Client: How does a binder grip a site where greasy side chains lie among charged and polar ones? My target is phosphopantetheine adenylyltransferase, and my binder is a 68-residue miniprotein.

Target: MKKNALFPGSFDPITLGHFDIIQRALPLFDKIIIGIGINSSKNYLFSLPQREQWIKDCFKNNPQIEIVHYSGLTVDVCKKNDIHFILRGLRTTNDFDFERAIAHINHRLEPSVETVFLLTSQEYASISSSIVRDIIINGGDASKFLPTAVKINQ

Starting binder: GIQELVRELARMNEGEIRAATERFVGEHWRRTLELFEALEASGMEERKLRQYLRTFVQVFFDHANENF

Modelled complex:
């Protein structure tokens, strides 16, 4: 069985928190499929092509990384694409409680899909896309929270 | 309470379920597994239970992604 993991998110934008989790997970899996979720009821700060290009630039030419767009449930994406793992990061105790509930329900829906958690490195534990977006909207400099490849206002 | 919410969900269409779930997540998310257990225990038909679980996980996942 191939050990492929879906790492789902909006990546609006990808942050050092996301980047750290993905990098630390690469030795654990054959491939990491970065799934950019599409939800028409959500207002994204950055366009889908821009968000995707930043991810590509972060991981350029890494044969273990694939990027897909998806809508609907992550377990449906996994089943359709023969993926058996969902990779998630945990930053806080609230993250754990919430993510634990999601993982239990996903497993009930698709027992062949397991959720794997990695704890966010302490250095990046305060980083989130929402914090980054708030900084940008208010005219601040978020560059210390972002991978080098992510250039805001460029 | 949870048992009342289970009864209400049994009568709701998918859009109503989503709206109710979004309110639940905002106010009572810590009781999510308790709600899941109550739905399991309700004797609800598997197809309808899966419909509710799919809606719940989508709402919860969207909320989790906003915070990460």
């Amino acid at each position: 069985m191939k050990k492929n993991a879906l790492f789902p998110g909006s990546f609006d934008p990808i942050t050092l928190g996301h980047f750290d989790i993905i990098q630390r997970a690469l030795p654990l899996f054959d491939k990491i499929i970065i799934g950019i979720g599409i939800n028409s009821s959500k207002n994204y700060l950055f366009s889908l092509p821009q968000r995707e290009q930043w991810i590509k630039d972060c991981f350029k030419n890494n044969p273990q990384i694939e990027i897909v767009h998806y809508s609907g449930l992550t377990v449906d994406v996994c089943k359709k694409n023969d993926i058996h793992f969902i990779l998630r990061g945990l930053r806080t105790t609230n993250d754990f409680d919430f993510e634990r509930a999601i993982a239990h329900i996903n497993h009930r829906l698709e027992p062949s899909v397991e959720t794997v958690f990695l704890l966010t490195s302490q250095e990046y534990a305060s980083i989130s896309s929402s914090i980054v977006r708030d900084i940008i909207i208010n005219g601040g400099d978020a560059s210390k929270f972002l991978p080098t490849a992510v250039k805001i206002n460029q | 309470g949870i048992q009342e919410l289970v009864r209400e969900l049994a009568r709701m269409n998918e859009g109503e379920i989503r709206a109710a779930t979004e309110r639940f997540v905002g106010e009572h998310w810590r009781r999510t597994l308790e709600l899941f257990e109550a739905l399991e225990a309700s004797g609800m038909e598997e197809r309808k239970l899966r419909q509710y679980l799919r809606t719940f996980v989508q709402v919860f996942f969207d909320h989790a992604n906003e915070n990460f």

Consultant: It has to cover nonpolar surface while leaving polar groups either a partner or access to water. None of these binders has been made or assayed, so every structure and outcome is a prediction. Each variant is compared with the baseline, the best design so far. Substitutions are always in the binder, and the residues they touch belong to the target.

Client: Phe61, in the binder's fourth helix, rests against the target's Pro8, Thr74 and Arg88. What does Phe61→Leu do?

Consultant: It scores level with the baseline, so Phe61 stays. Leucine touches Leu73 instead, perhaps trading one patch of packing for another.

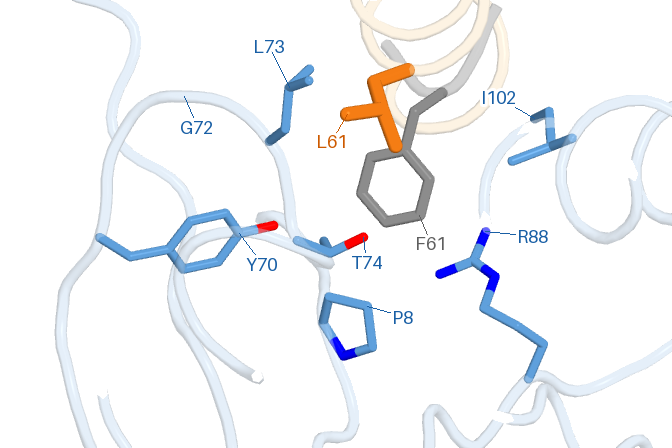
Phe61→Leu near Pro8, Leu73, Thr74 and Arg88, with the old side chain gray, the new one orange and target residues blue. Each close-up shows one of several predicted models, with close polar atoms joined by dashes; the description keeps to bonds found in a majority of the models.

Client: One turn earlier, Val57 touches Leu73 and Ile105. How does Val57→Lys fare?

Consultant: It scores far below the baseline. No reliable bound arrangement emerges, so its contacts are unknown. A long, charged side chain is probably hard to accommodate among these nonpolar residues.

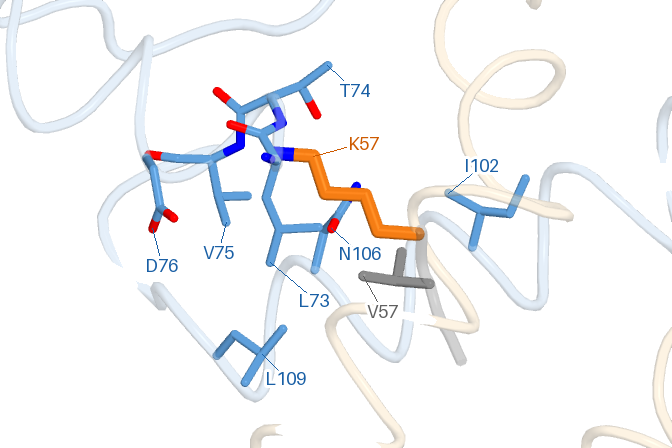
Val57→Lys laid onto the baseline's pose, near target Leu73, Ile102 and Leu109.

Client: Arg54, on the same helix, lies against Leu73 and Leu109 and forms a salt bridge with Asp76. What about Arg54→Leu?

Consultant: That variant scores far below the baseline. Leucine meets Gly72 and Leu73 but cannot pair with Asp76. The binder's Arg50 takes over that pairing, while its Phe36 and Glu46 lose hold of target Arg108. The original bridge may help position the binder.

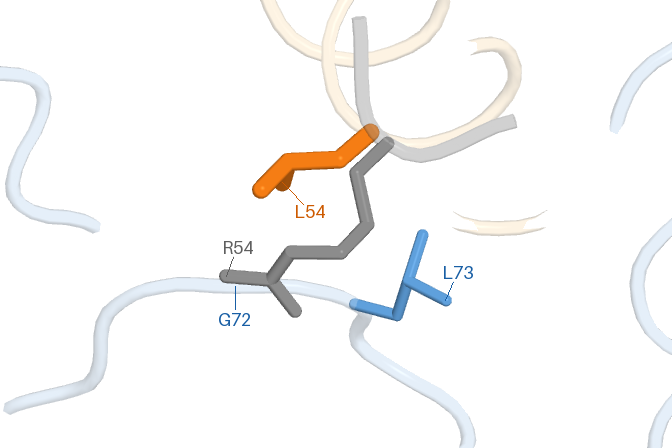
Arg54→Leu beside target Gly72 and Leu73, with the old binder laid onto the new pose.

Client: Near that helix's end, Glu66 leans on Lys42. And Glu66→Thr?

Consultant: The score is about unchanged, and Glu66 remains. Threonine finds no lasting partner, which suggests the Lys42 contact is worth little.

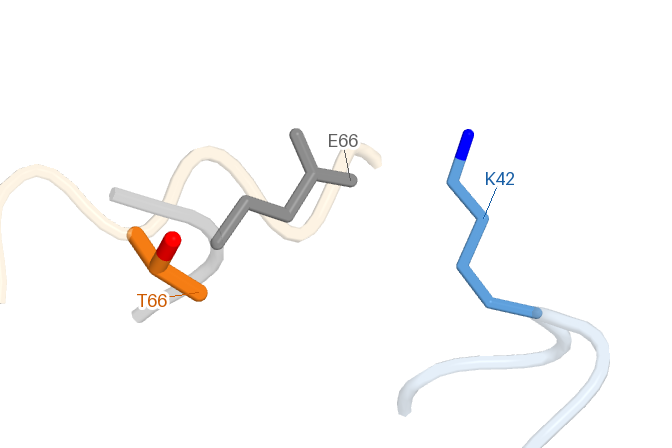
Glu66→Thr beside target Lys42.

Client: Early in that helix, Glu46 makes a salt bridge with Arg108. What follows from Glu46→Tyr?

Consultant: It scores far below the baseline. Tyrosine makes no stable target contact. The likely cost is the missing negative charge, which pairs with target Arg108 where the binder's own positive Arg50 also comes close.

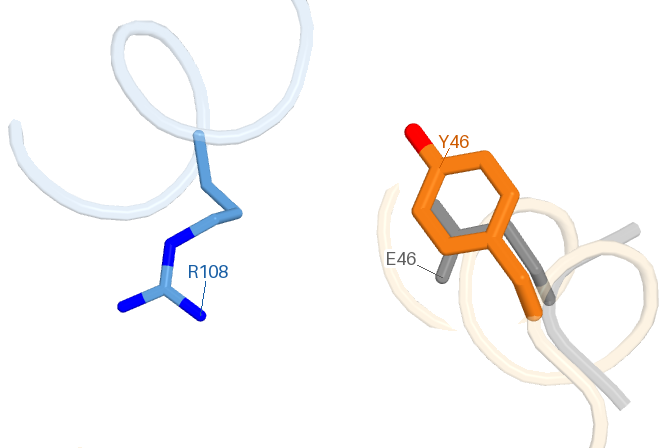
Glu46→Tyr beside target Arg108.

Client: In the third helix, Leu33 contacts Ala101 and His104. Does Leu33→Ile matter?

Consultant: The two score alike, and leucine is retained. Isoleucine reaches the same residues, so the different branching seems unimportant here.

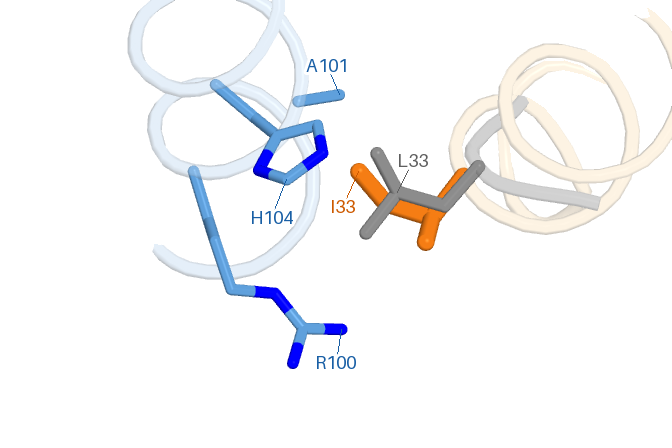
Leu33→Ile near target Arg100, Ala101 and His104.

Client: Back at Arg54, with its bridge to Asp76 and its contacts with Leu73 and Leu109, what does Arg54→Glu do?

Consultant: It scores below the baseline. Glutamate still touches both leucines, but the bridge is gone, and binder Val57 loses Leu73. Packing alone apparently cannot replace the charge pair.

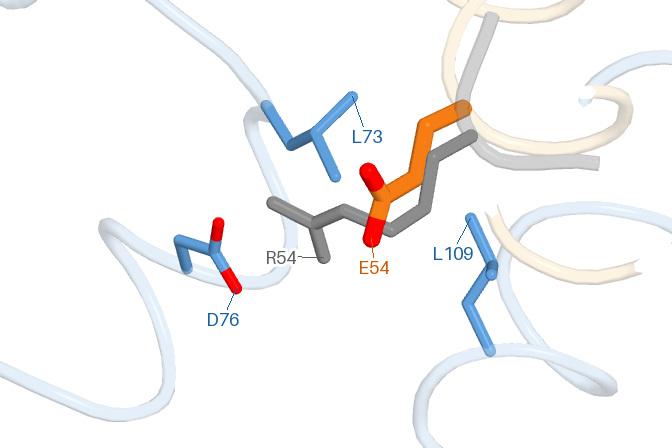
Arg54→Glu among target Leu73, Asp76 and Leu109.

Client: Phe56, in the fourth helix, has no persistent contact with the target. How about Phe56→Leu?

Consultant: This scores above the baseline and is carried forward. Leucine settles against Ile105, and binder Leu33 gains contact with Arg100. A smaller, branched side chain probably fits this nonpolar surface more readily than a rigid ring.

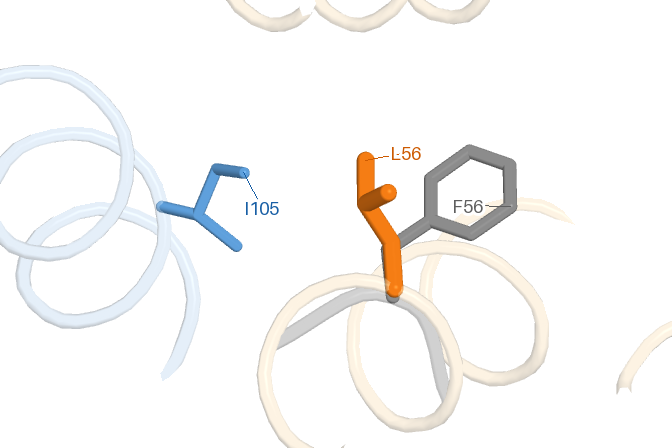
Phe56→Leu beside target Ile105.

Client: Arg30, in the loop before the third helix, hydrogen-bonds to Asn94. What happens with Arg30→Leu?

Consultant: It scores below the new baseline. Leucine touches Asn94, but its side chain cannot hydrogen-bond, which plausibly explains the drop. Binder Leu33 also loses Arg100.

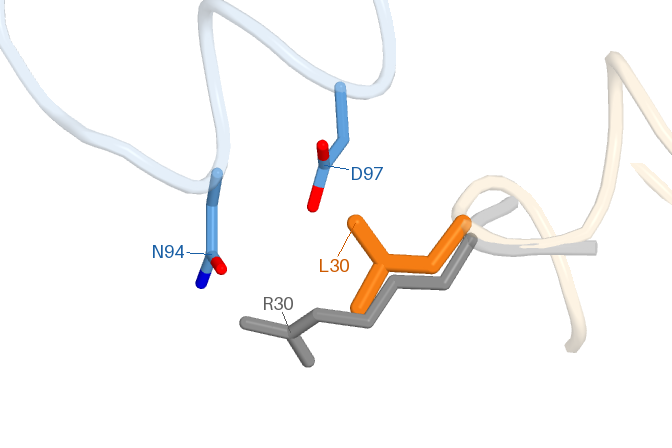
Arg30→Leu near target Asn94 and Asp97.

Client: Arg54 still pairs with Asp76 and lies along Leu73 and Leu109. Where does Arg54→His land?

Consultant: It scores far below the baseline. Histidine keeps both leucine contacts, but it is shorter and mostly uncharged, and forms no bridge. Leucine, glutamate and histidine all give up that pairing, making it the likely common cause. The contacts do not explain why glutamate suffers least.

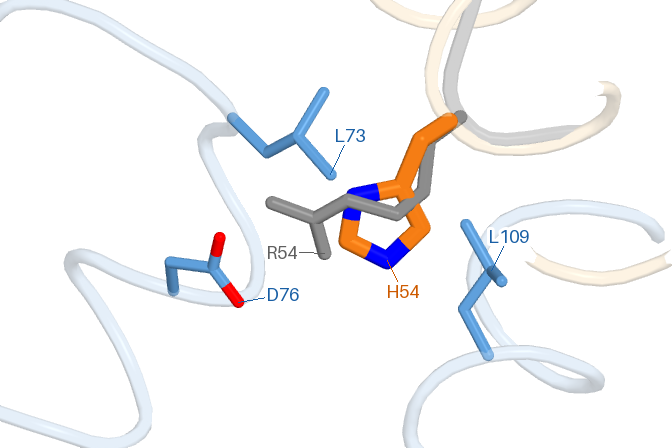
Arg54→His among target Leu73, Asp76 and Leu109.

Client: Asp62, in the fourth helix, only grazes Asn39 and Lys42 in this baseline. And Asp62→Leu?

Consultant: It scores about the same and is not adopted. Leucine rests against Asn39, but a polar partner probably offers little reward for a greasy side chain.

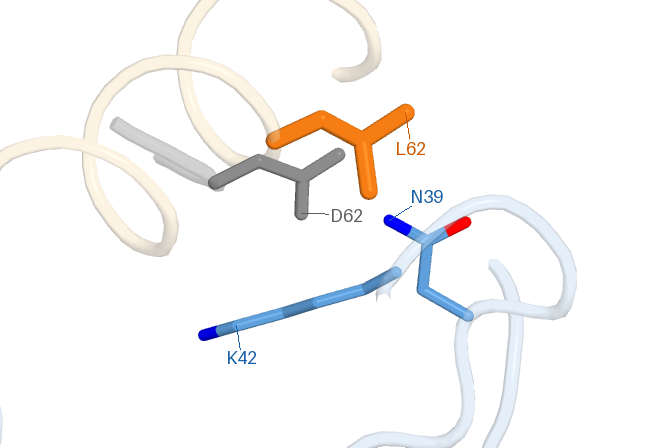
Asp62→Leu near target Asn39 and Lys42.

Client: A turn further on, Asn65 hydrogen-bonds to Arg88. What does Asn65→Gln change?

Consultant: The score holds steady, so Asn65 stays. The longer amide touches Gly9 and bonds to Ser10 instead, apparently an even exchange.

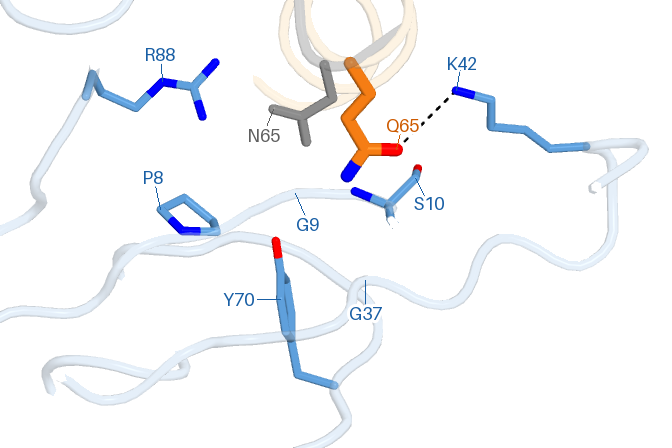
Asn65→Gln near target Gly9, Ser10 and Arg88.

Client: Leu49, early in the same helix, just brushes Arg108. How does Leu49→Ser compare?

Consultant: It scores far below the baseline. Serine has no steady partner on the target, and binder Phe60 gains Ile105, so the contacts do not account for the loss. Leucine may support the binder's own fold, which a small polar residue with less helical tendency could weaken.

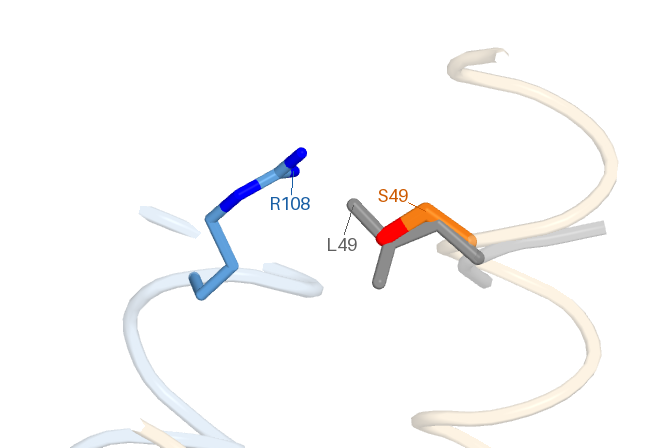
Leu49→Ser beside target Arg108.

Client: Phe60, also in that helix, sits against Phe98, Ala101 and Ile102. What about Phe60→Ala?

Consultant: That scores far above the baseline, and Ala60 is carried forward with Leu56. Alanine still touches Phe98 and Ile102, while binder Thr32 gains Phe98 and binder Leu33 loses Arg100. The ring may crowd this face of the target helix, where a methyl group lets the surfaces fit together.

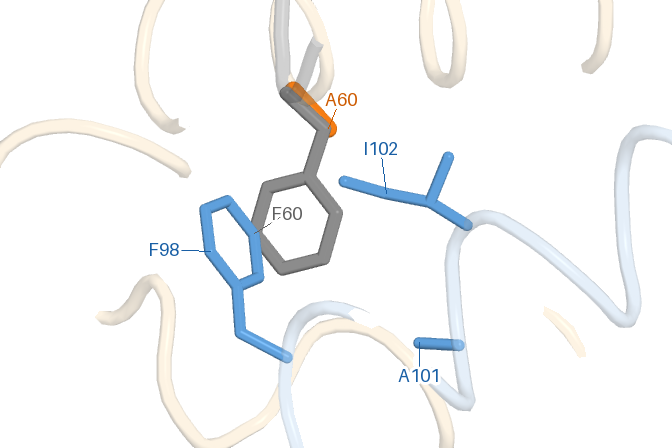
Phe60→Ala against target Phe98, Ala101 and Ile102.

Client: In this baseline, Phe61 still meets Pro8, Thr74 and Arg88. What comes of Phe61→Glu?

Consultant: It scores on a par with the baseline, which keeps Phe61. Glutamate hydrogen-bonds to Asn106 and to both the backbone and side chain of Thr74, and touches Ile102. Binder Asn65 and Glu66 gain contacts too. The new bonds may only repay the cost of taking a charge out of water.

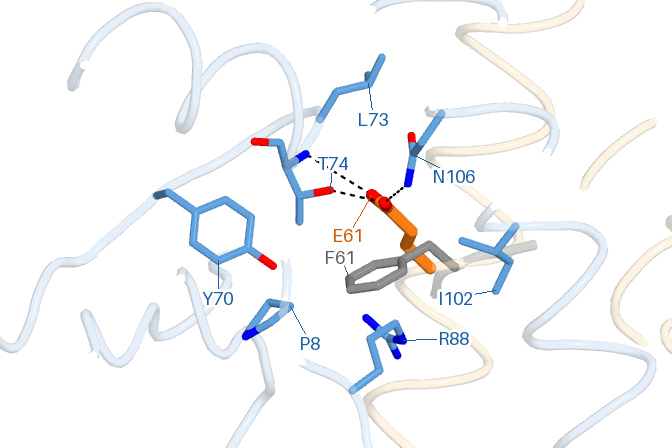
Phe61→Glu near target Thr74, Ile102 and Asn106.

Client: Phe36, in the third helix, now lies against His104, Ile105 and Arg108. And Phe36→Tyr?

Consultant: There is no clear difference in score, so Phe36 remains. Tyrosine keeps the same partners, suggesting that the ring does the work and the hydroxyl adds little.

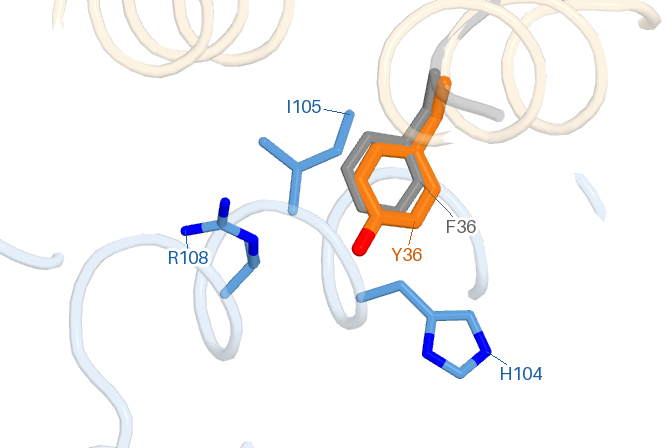
Phe36→Tyr against target His104, Ile105 and Arg108.

Client: The loop residue Trp29 touches Asn94 and Phe98. How does Trp29→Lys do?

Consultant: It scores even with the baseline and is not kept. Lysine holds only Phe98, which binder Val25 now contacts as well, possibly making up for the missing ring.

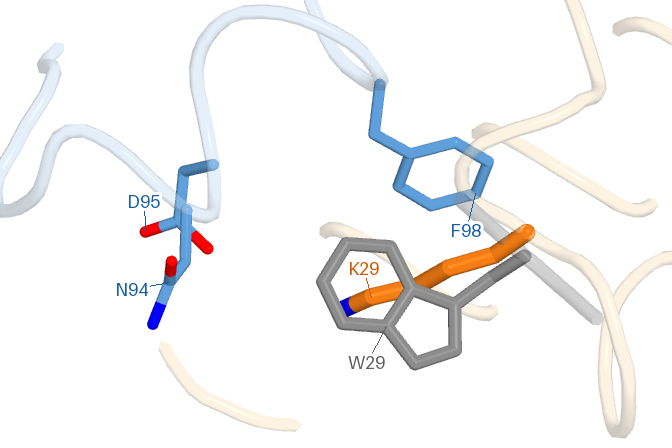
Trp29→Lys near target Asn94, Asp95 and Phe98.

Client: In the baseline, Val25 on the second helix scarcely reaches Phe98. What does Val25→Met do?

Consultant: The variant scores much the same, and valine stays. Methionine makes fuller contact with Phe98, but other binder residues may already cover that ring well enough.

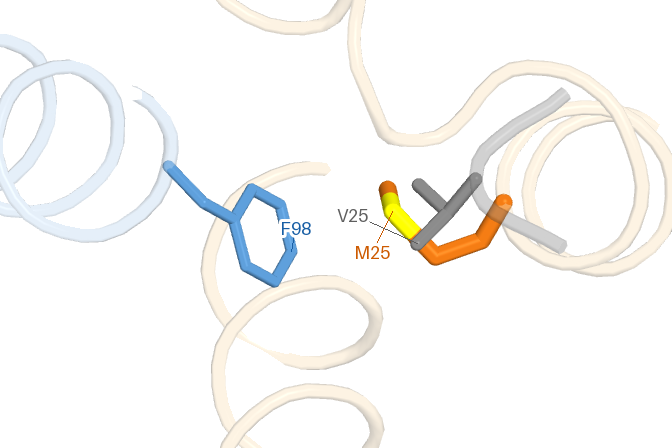
Val25→Met beside target Phe98.

Client: Val57 now nestles among Leu73, Ile102 and Ile105. What about Val57→Ala?

Consultant: It scores level with the baseline, which is unchanged. Alanine only skims Leu73, Ile105, Asn106 and Leu109. Since lighter packing is tolerated, lysine's penalty here probably comes from its charge or length.

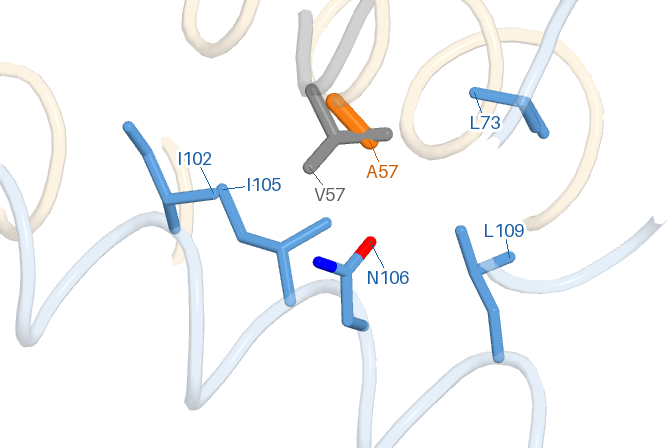
Val57→Ala among target Leu73, Ile102, Ile105 and Leu109.

Client: Which design ranks highest overall?

Consultant: The one carrying Phe56→Leu/Phe60→Ala. It scores far above the start in predicted binding, and its interface is modelled with confidence.

Its sequence: GIQELVRELARMNEGEIRAATERFVGEHWRRTLELFEALEASGMEERKLRQYLRTLVQVAFDHANENF

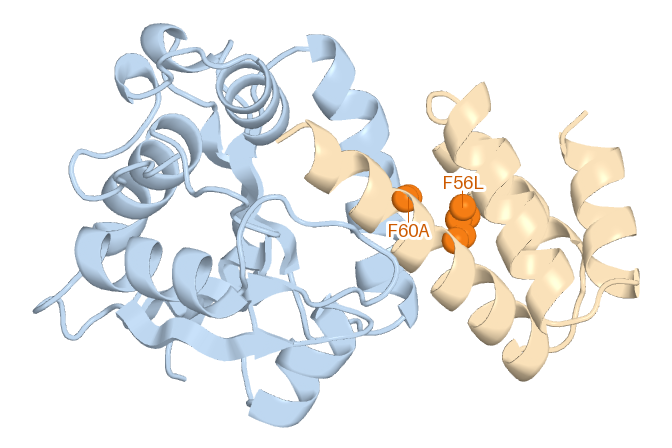
The whole complex, with the target pale blue, the binder pale orange and the side chains of Phe56→Leu/Phe60→Ala as orange spheres.

Client: So what does this target want from a binder?

Consultant: The predictions favor modestly sized nonpolar side chains against the target helix bearing Phe98, Ile102 and Ile105. On the binder, that means leucine at 56, alanine at 60, and valine or alanine at 57. Around that patch they favor matched polar partners: binder Arg54 with target Asp76, binder Glu46 with target Arg108, and binder Arg30 with target Asn94. They also favor leucine at binder position 49, perhaps for the sake of the fold.

Binder positions 25, 29, 33, 36, 61, 62, 65 and 66 accept the replacements examined without clear gain, so extra contacts alone do not ensure better predicted binding. The changes to avoid, by these predictions, are phenylalanine at 56 or 60, lysine at 57, serine at 49, and substitutions that give up the hydrogen bond at 30 or the salt bridges at 46 and 54.